This site on holo-[acyl-carrier-protein] synthase from Silvanigrellaceae posed a mixed chemical problem: aromatic side chains lay among charged and polar ones, so a binder had to cover greasy surface without stranding charges. The binder was a 125-residue nanobody, and both chains are numbered sequentially. Every structure and outcome here came from prediction, with no assay behind it.

Target: MAKKIRIGIDLVNIPRFEKSLTVGNFINKIFHSEEIAYCESKRKNGNASFAARFAAKEAFSKALGTGLYSQGVGPKDIWIINAVNGRPVLHLSDKMKEILKEQNIKDYDVSLSHHEDYAIANVVLYS

Starting nanobody: QVQLQESGGGLVQPGGSLRLSCAASGFTSSDYDMSWVRQAPGEGREWVSYIMPPFDRTYYADSVKGRFTIARDNVKNTLYLLMDSLKSDDTAVYYCAREDPESDEVFVLEAIDVWGQGTQVTVSS

The predicted pose of the binder on its target:
Amino acid sequence: MAKKIRIGIDLVNIPRFEKSLTVGNFINKIFHSEEIAYCESKRKNGNASFAARFAAKEAFSKALGTGLYSQGVGPKDIWIINAVNGRPVLHLSDKMKEILKEQNIKDYDVSLSHHEDYAIANVVLYS
Amino acid sequence: QVQLQESGGGLVQPGGSLRLSCAASGFTSSDYDMSWVRQAPGEGREWVSYIMPPFDRTYYADSVKGRFTIARDNVKNTLYLLMDSLKSDDTAVYYCAREDPESDEVFVLEAIDVWGQGTQVTVSS
């Protein structure tokens, strides 16, 4: 049986992104409470961690194509928590899991990195 | 004092294009998340598009993705919706909306605190 792979990537300029962190209720609109707790615990690299997670949500959207950012489905339905070994892991709401099932997506993965002024995320979806 | 006024609606053939405008007054629209919402005859209101400061990240409902473009002109304090490849299903009253800056939600009608009066778009069958 042939596997289908969808890939999404997003690059975020951290200094420009940091301006968004102070505007309105951006943090609470975009990030799951667990992501906020994690990124705020990392005082030195917290903004880079926020930027990488923002990039991951955008990369996920690009890989998925449709089904994200409809009524009641938004950025908080996808969140990234680090495993004990430090590896980032994608978590999905029940609603997002249903969308993946409808698109016959069986597995997914994420990678995050940042260097100097940029954060990057790559998302892979397997069907 | 805070007002949103839409214009640019009208009658258009399937496959056609329209540009809707929304003039904001009483506030600086570039300080707010803004959206377009539509209501088809006999139906509830449906979120269509969203724009987020400060770098104008844009988001679209699946039903319009690839066909509609939201934009704003901060000098004119005006929000736009460019609609291409119009279909009969796009027939609706289109509302410009300001998102509540204290809301934690996006892409839902409950997060809107200021509504425009609406402009009619009719795509002939």
């Amino acid at each position: 049986m042939a596997k289908k792979i969808r890939i999404g990537i997003d690059l975020v300029n951290i200094p420009r992104f940091e301006k968004s962190l102070t505007v309105g209720n951006f943090i609470n609109k975009i990030f799951h409470s667990e992501e906020i707790a994690y990124c705020e615990s990392k005082r030195k690299n917290g903004n880079a961690s926020f930027a990488a997670r923002f990039a991951a949500k955008e990369a996920f959207s690009k890989a998925l194509g449709t089904g994200l950012y409809s009524q009641g489905v938004g950025p908080k339905d996808i969140w990234i928590i680090n495993a004990v070994n430090g590896r980032p892991v994608l978590h999905l709401s029940d609603k997002m899991k249903e969308i993946l099932k409808e698109q016959n997506i069986k597995d997914y993965d994420v990678s995050l990195s940042h260097h100097e002024d940029y954060a990057i995320a790559n998302v892979v979806l397997y069907s | 004092q805070v007002q949103l006024q839409e214009s640019g609606g009208g009658l258009v053939q399937p496959g056609g294009s329209l540009r809707l405008s929304c003039a904001a007054s009483g506030f600086t629209s570039s300080d707010y998340d803004m959206s377009w919402v539509r209501q088809a005859p006999g139906e509830g209101r449906e979120w269509v598009s969203y724009i987020m400061p400060p770098f104008d990240r844009t988001y679209y409902a699946d039903s319009v993705k690839g066909r509609f473009t939201i934009a704003r002109d901060n000098v004119k304090n005006t929000l736009y919706l460019l609609m291409d490849s119009l279909k009969s299903d796009d027939t609706a009253v289109y509302y410009c909306a300001r998102e509540d800056p204290e809301s934690d939600e996006v892409f839902v009608l409950e997060a809107i605190d200021v509504w425009g009066q609406g402009t009619q778009v009719t795509v002939s069958s």

Initially, the binder's CDR2 loop lay against target Arg16, Phe26 and Phe54, while CDR3 reached target Asn25, Lys29 and Tyr69. Each step modified the best design so far, the incumbent. Residues belong to the binder unless marked as the target's.

## Step 1: Across three loops

Asp33→Glu/Arg57→Ser/Pro101→Gln/Phe107→Tyr was strongly disfavored by the calculation. Asp33 had paired with target Lys29, while Arg57 and Phe107 had rested on target Phe54 and Tyr69, respectively. No reliable pose emerged, so the damage could not be traced.

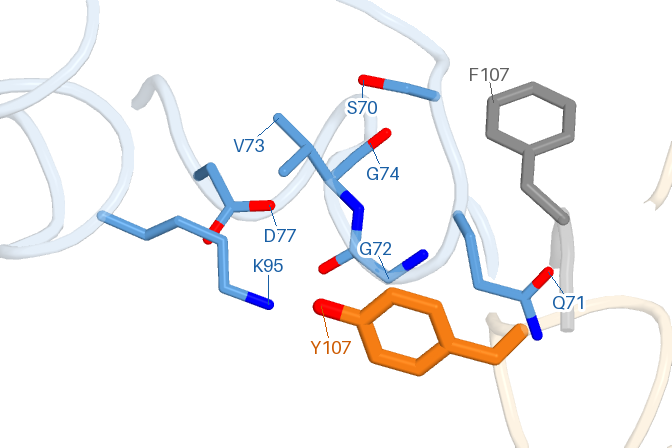
Phe107→Tyr is overlaid on the earlier pose (old side chain gray, new orange), with target residues including Gln71, Gly72 and Gly74 in blue. These views use one predicted model apiece and draw its polar contacts as dashes; some don't hold up in repeat predictions, and the text doesn't count them.

## Step 2: Charge and size in CDR3

Asp100→Lys/Val108→Leu gave a large predicted loss. Asp100 had only grazed target Lys29, and Val108 target Gln71 and Gly72. Repulsion between lysines may have contributed, but the variant could not be placed reliably.

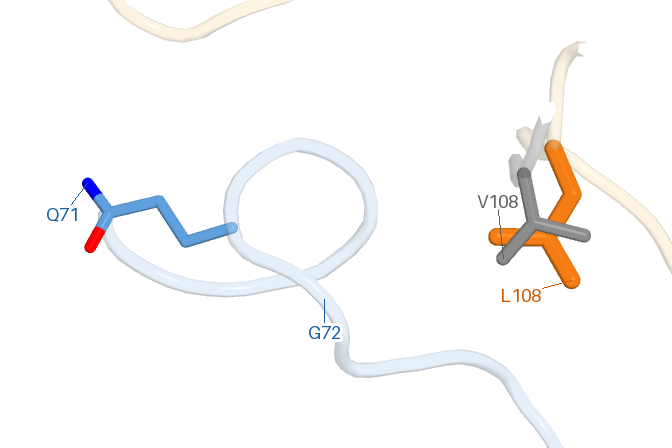
Val108→Leu appears beside target Gln71 and Gly72.

## Step 3: Two branched side chains

Phe55→Val/Asp104→Thr was predicted to improve binding and became the incumbent. In CDR2, Phe55 had leaned on target Arg16 and Lys19; valine instead met target Phe17 and Phe54, plausibly better company for a hydrocarbon. Nearby, Asp56 gained a salt bridge to target Arg16, and Arg57 one to target Asp10.

In CDR3, Thr104 kept the contacts with target Asn28 and Lys76 but gave up a hydrogen bond to target Asn25. Neither substitution was tested alone.

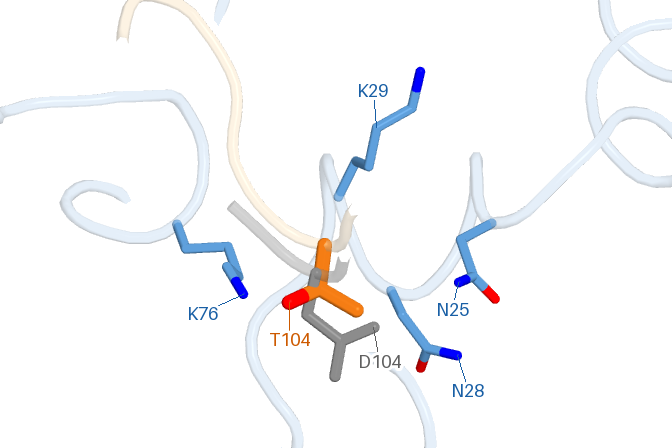
Asp104→Thr is shown with target Asn25, Asn28, Lys29 and Lys76.

## Step 4: Two aliphatic residues

Val55→Leu/Glu102→Ile was roughly level by the score and was not kept. Leucine still touched target Phe17 but traded target Phe54 for Arg16, and Asp56's salt bridge disappeared. Ile102 preserved the hydrogen bond to target Asn25, which used the binder's backbone.

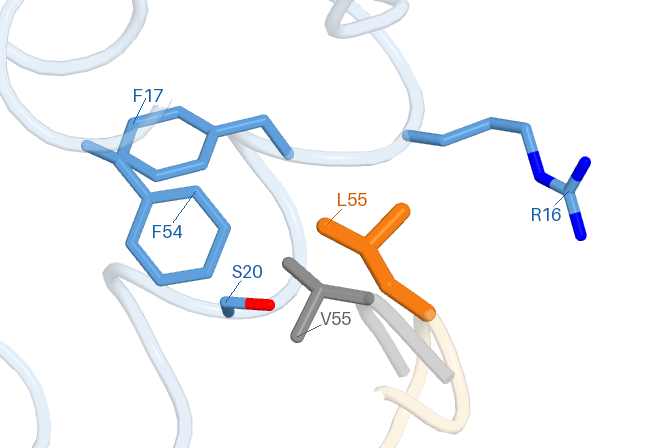
Val55→Leu sits among target Arg16, Phe17, Ser20 and Phe54.

## Step 5: Position 56 and central CDR3

Asp56→Gly/Pro101→Leu/Glu102→Asp/Ser103→Gly badly underperformed in silico. Glycine removed the carboxylate facing target Arg16, and the other substitutions may have loosened the CDR3 backbone that bonded to target Asn25. No dependable pose was available to check this.

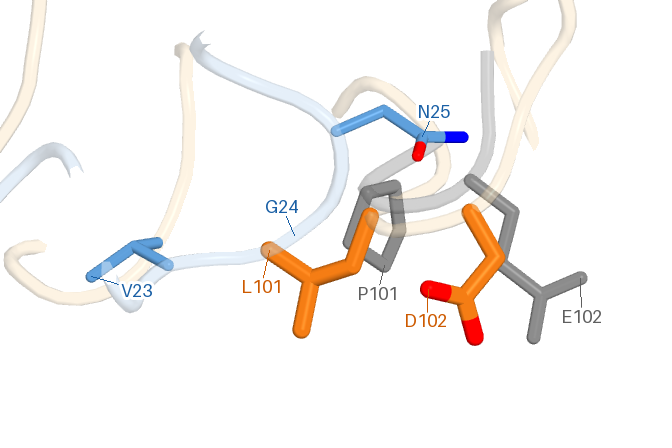
Pro101→Leu/Glu102→Asp is overlaid on the earlier pose near target Val23, Gly24 and Asn25.

## Step 6: Both long loops

The calculation heavily disfavored Pro54→Gln/Val55→Thr/Ser103→Gln/Phe107→Met. Threonine introduced a hydroxyl where valine had met two target phenylalanines, and methionine replaced the ring against target Tyr69 and Pro75. Either could have been costly, but the new geometry was uncertain.

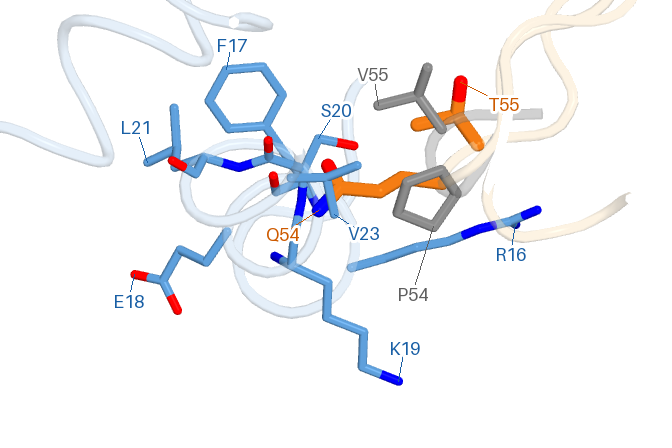
Pro54→Gln/Val55→Thr is overlaid on the earlier pose beside target Arg16, Phe17, Lys19 and Ser20.

## Step 7: Positions 55 and 101

Val55→Ser/Pro101→Leu was inferior by the score. Ser55 lost hold of target Phe17 and Phe54, and Asp56's salt bridge vanished. Leu101 kept the backbone bond to target Asn25 and added contact with target Gly24, making lost hydrophobic packing at position 55 the likelier cause.

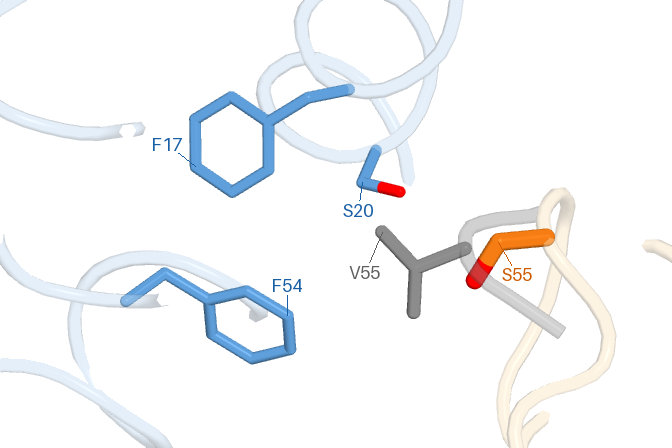
Val55→Ser appears with target Phe17, Ser20 and Phe54.

## Step 8: Four uncharged positions

Met52→Leu/Pro53→Tyr/Tyr59→Asn/Val106→Leu was predicted to impair binding severely. Leu52 only brushed target Phe26 and Ile30, where methionine had nestled. Asn59 lost the tyrosine's hydrogen bond to target Glu58, and Leu106 no longer reached target Pro75. New contacts, including Tyr53 against target Val23, apparently did not compensate.

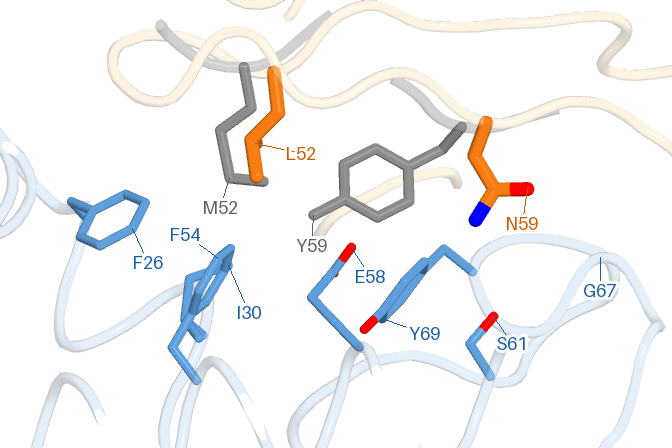
Tyr59→Asn/Met52→Leu is shown with target Phe26, Ile30, Glu58 and Tyr69.

## Step 9: Three charges and a ring

A large predicted loss followed Asp56→Thr/Arg57→Leu/Glu105→Trp/Phe107→Val. Asp56 had paired with target Arg16, and Arg57 with target Asp10 and Glu58. Neutral replacements could not form those salt bridges, a plausible cost, although no trustworthy pose emerged.

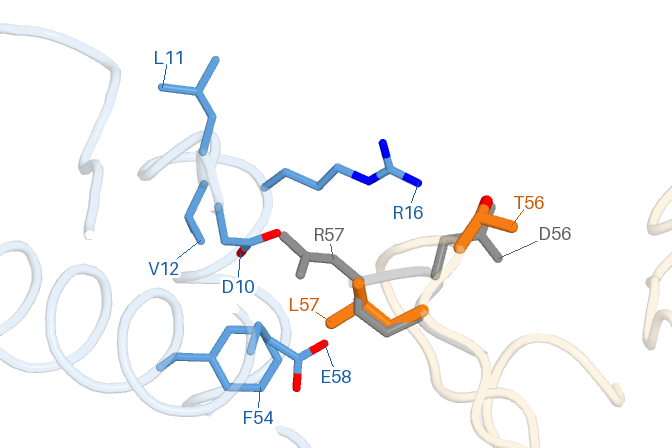
Arg57→Leu/Asp56→Thr is overlaid on the earlier pose near target Asp10, Arg16, Phe54 and Glu58.

## Step 10: Around target Lys29

Tyr50→His/Val55→Ile/Ser103→Arg/Val106→Glu was far inferior by the score. Glutamate put charge where valine had lain against target Lys29 and Pro75, and arginine added positive charge near that lysine. With the pose unresolved, the conservative isoleucine could not be judged separately.

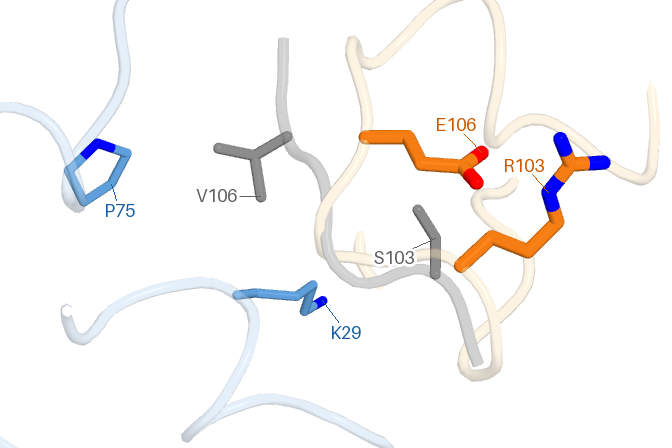
Val106→Glu/Ser103→Arg is overlaid on the earlier pose beside target Lys29 and Pro75.

## Step 11: CDR1 and position 54

Thr28→Ile/Tyr32→Asp/Asp33→Asn/Pro54→Val outperformed the incumbent in silico and replaced it. Asn33 surrendered the salt bridge to target Lys29, which paired with Glu99 in CDR3 instead. Pro54 had contacted target Arg16, Lys19 and Ser20; valine lay against target Ser20 and Val23. Val55 picked up target Phe26 as Met52 released it, and framework Trp47 met target Ser70.

Better nonpolar packing and the new charge pairing may both have helped, but no substitution was isolated. Positions 28 and 32 made no consistent target contact before or after.

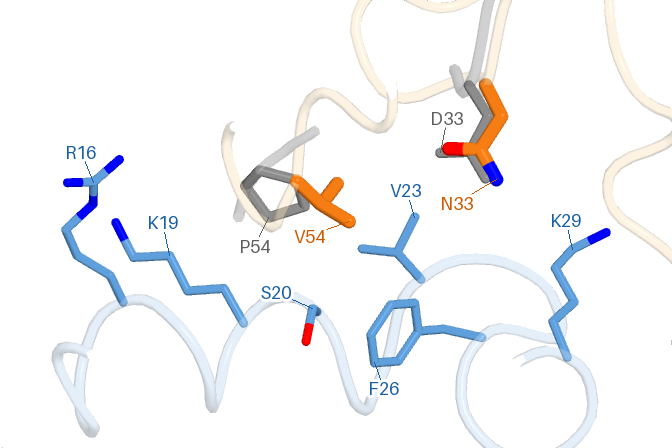
Pro54→Val/Asp33→Asn appears with target Arg16, Ser20, Val23 and Lys29.

## Step 12: CDR1 and CDR2

Asp31→Ile/Asn33→Gly/Asp56→Phe/Arg57→Leu was sharply disfavored by the calculation. As in step 9, the partners of target Arg16, Asp10 and Glu58 were removed and no credible pose remained. The repetition suggested that this patch needed complementary charges.

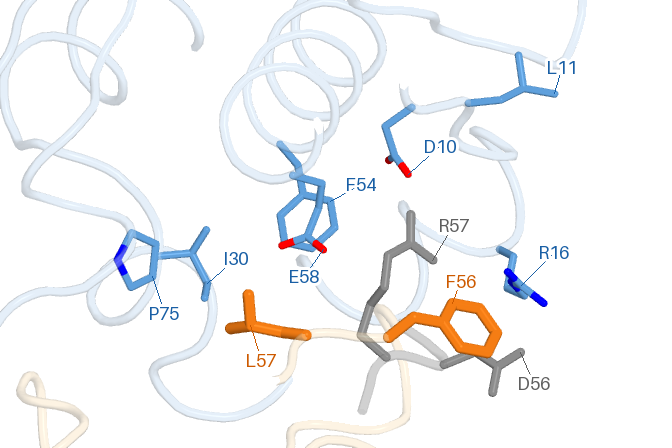
Arg57→Leu/Asp56→Phe is shown near target Asp10, Arg16, Phe54 and Glu58.

## Step 13: Neighbors in CDR3

Ser103→His/Thr104→Gln was predicted to impair binding. Backbone bonds to target Lys29 and Lys76 survived, but positions 101 and 103 lost theirs to target Asn25, and Gln104 left target Asn28. The larger side chains perhaps kept the loop from lying close.

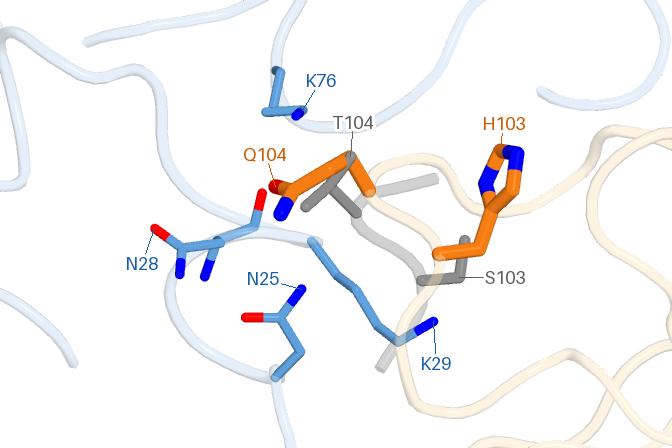
Thr104→Gln/Ser103→His sits beside target Asn25, Asn28, Lys29 and Lys76.

## Step 14: Two aromatic positions

Tyr59→Phe/Phe107→Leu underperformed greatly in silico. Phe59 lacked the hydroxyl for bonding to target Glu58, and Leu107 lacked the flat ring that had covered target Tyr69 and Pro75. The variant found no convincing pose, and either change might have been responsible.

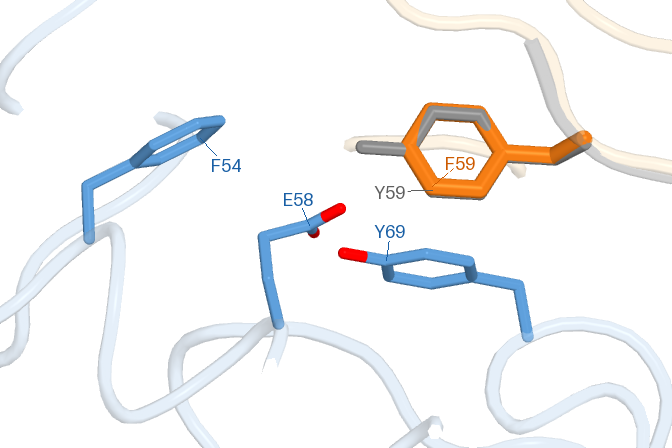
Tyr59→Phe appears with target Phe54, Glu58 and Tyr69.

## Step 15: The start of CDR3

Glu99→Asp/Pro101→His brought a steep predicted loss. Asp99 made no salt bridge to target Lys29, possibly because it was one methylene too short, and His101 lost the backbone bond to target Asn25. The binder shifted, also breaking CDR2 contacts with target Phe17 and Ile30.

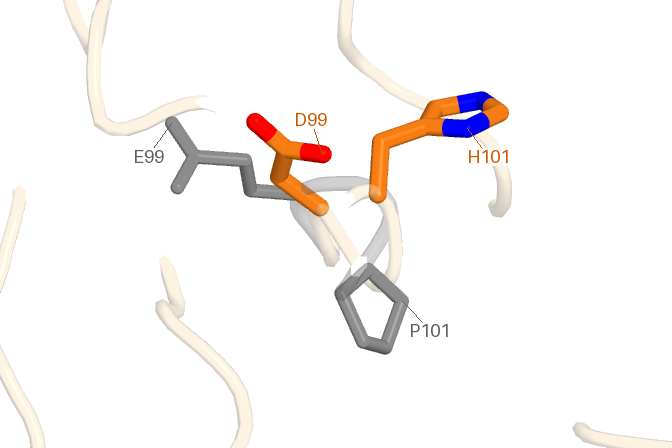
Pro101→His/Glu99→Asp is shown with the old binder laid onto the new pose and no target residue near enough to draw.

## Step 16: Four polar positions

By the score, Asp31→Glu/Arg57→His/Tyr59→Val/Asp100→Thr was far inferior. Histidine, shorter than arginine and mostly neutral, was unlikely to bridge target Asp10 and Glu58, while valine removed the hydroxyl facing that same glutamate. An uncertain pose left this unconfirmed.

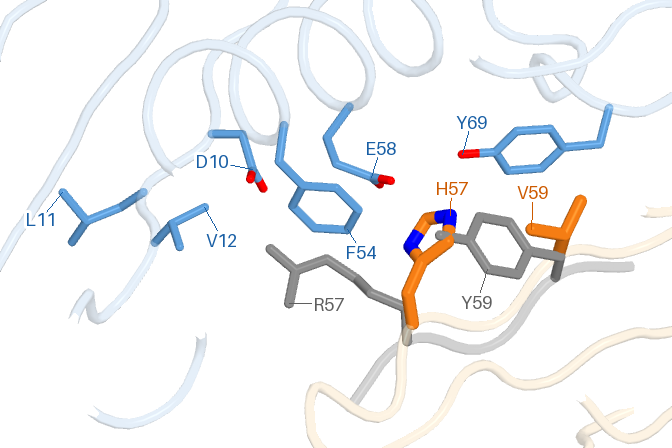
Arg57→His/Tyr59→Val appears among target Asp10, Phe54, Glu58 and Tyr69.

## Step 17: Positions 59 and 99

Tyr59→Arg/Glu99→Ser was strongly disfavored by the calculation. Arginine might have suited target Glu58, but it replaced the ring against target Tyr69, and serine removed the charge paired with target Lys29. No reliable pose distinguished these costs.

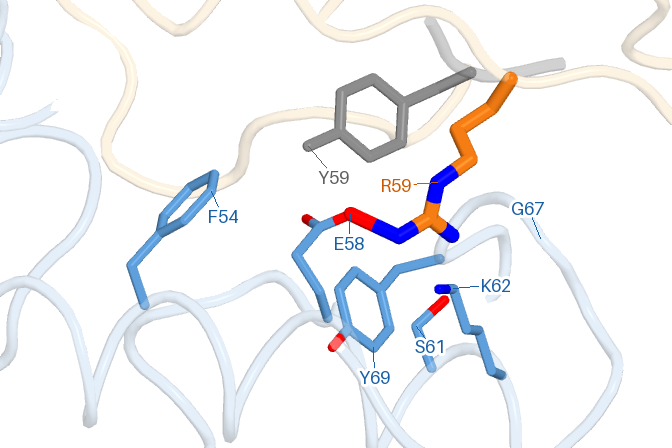
Tyr59→Arg is shown with target Phe54, Glu58, Lys62 and Tyr69.

## What the predictions favored

The best design came from step 11 and was far superior to the start by the score, although its predicted interface was only moderately confident. It carried Thr28→Ile/Tyr32→Asp/Asp33→Asn/Pro54→Val/Phe55→Val/Asp104→Thr.

Final nanobody: QVQLQESGGGLVQPGGSLRLSCAASGFISSDDNMSWVRQAPGEGREWVSYIMPVVDRTYYADSVKGRFTIARDNVKNTLYLLMDSLKSDDTAVYYCAREDPESTEVFVLEAIDVWGQGTQVTVSS

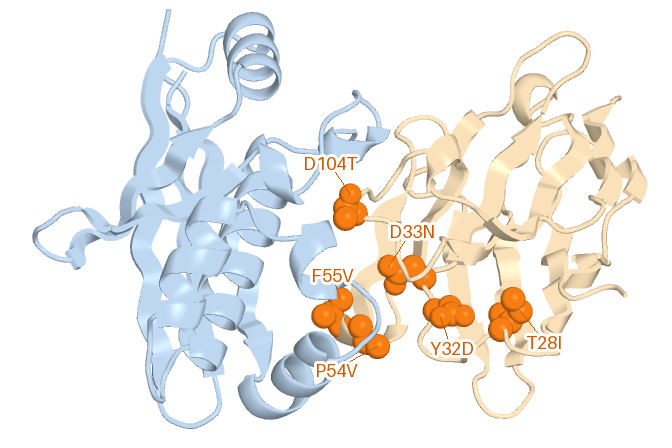
The whole final complex shows the target in pale blue, the binder in pale orange and the substituted side chains as orange spheres.

Because substitutions always came in groups, the preferences of single positions remained inferences. In CDR2, the predictions favored compact nonpolar residues at 54 and 55, against target Val23 and the phenylalanine cluster. Beside them, they favored an acid at 56 for target Arg16, arginine at 57 for target Asp10 and Glu58, and tyrosine at 59 for target Glu58 and Tyr69.

In CDR3, they favored glutamate at 99 for target Lys29, small residues at 103 and 104 that let the backbone follow target Asn25, valine at 106 against target Pro75, and phenylalanine at 107 against target Tyr69. They argued against neutralizing positions 56 and 57, making 55 polar, shortening 99, crowding 103 and 104, or removing the rings at 59 and 107.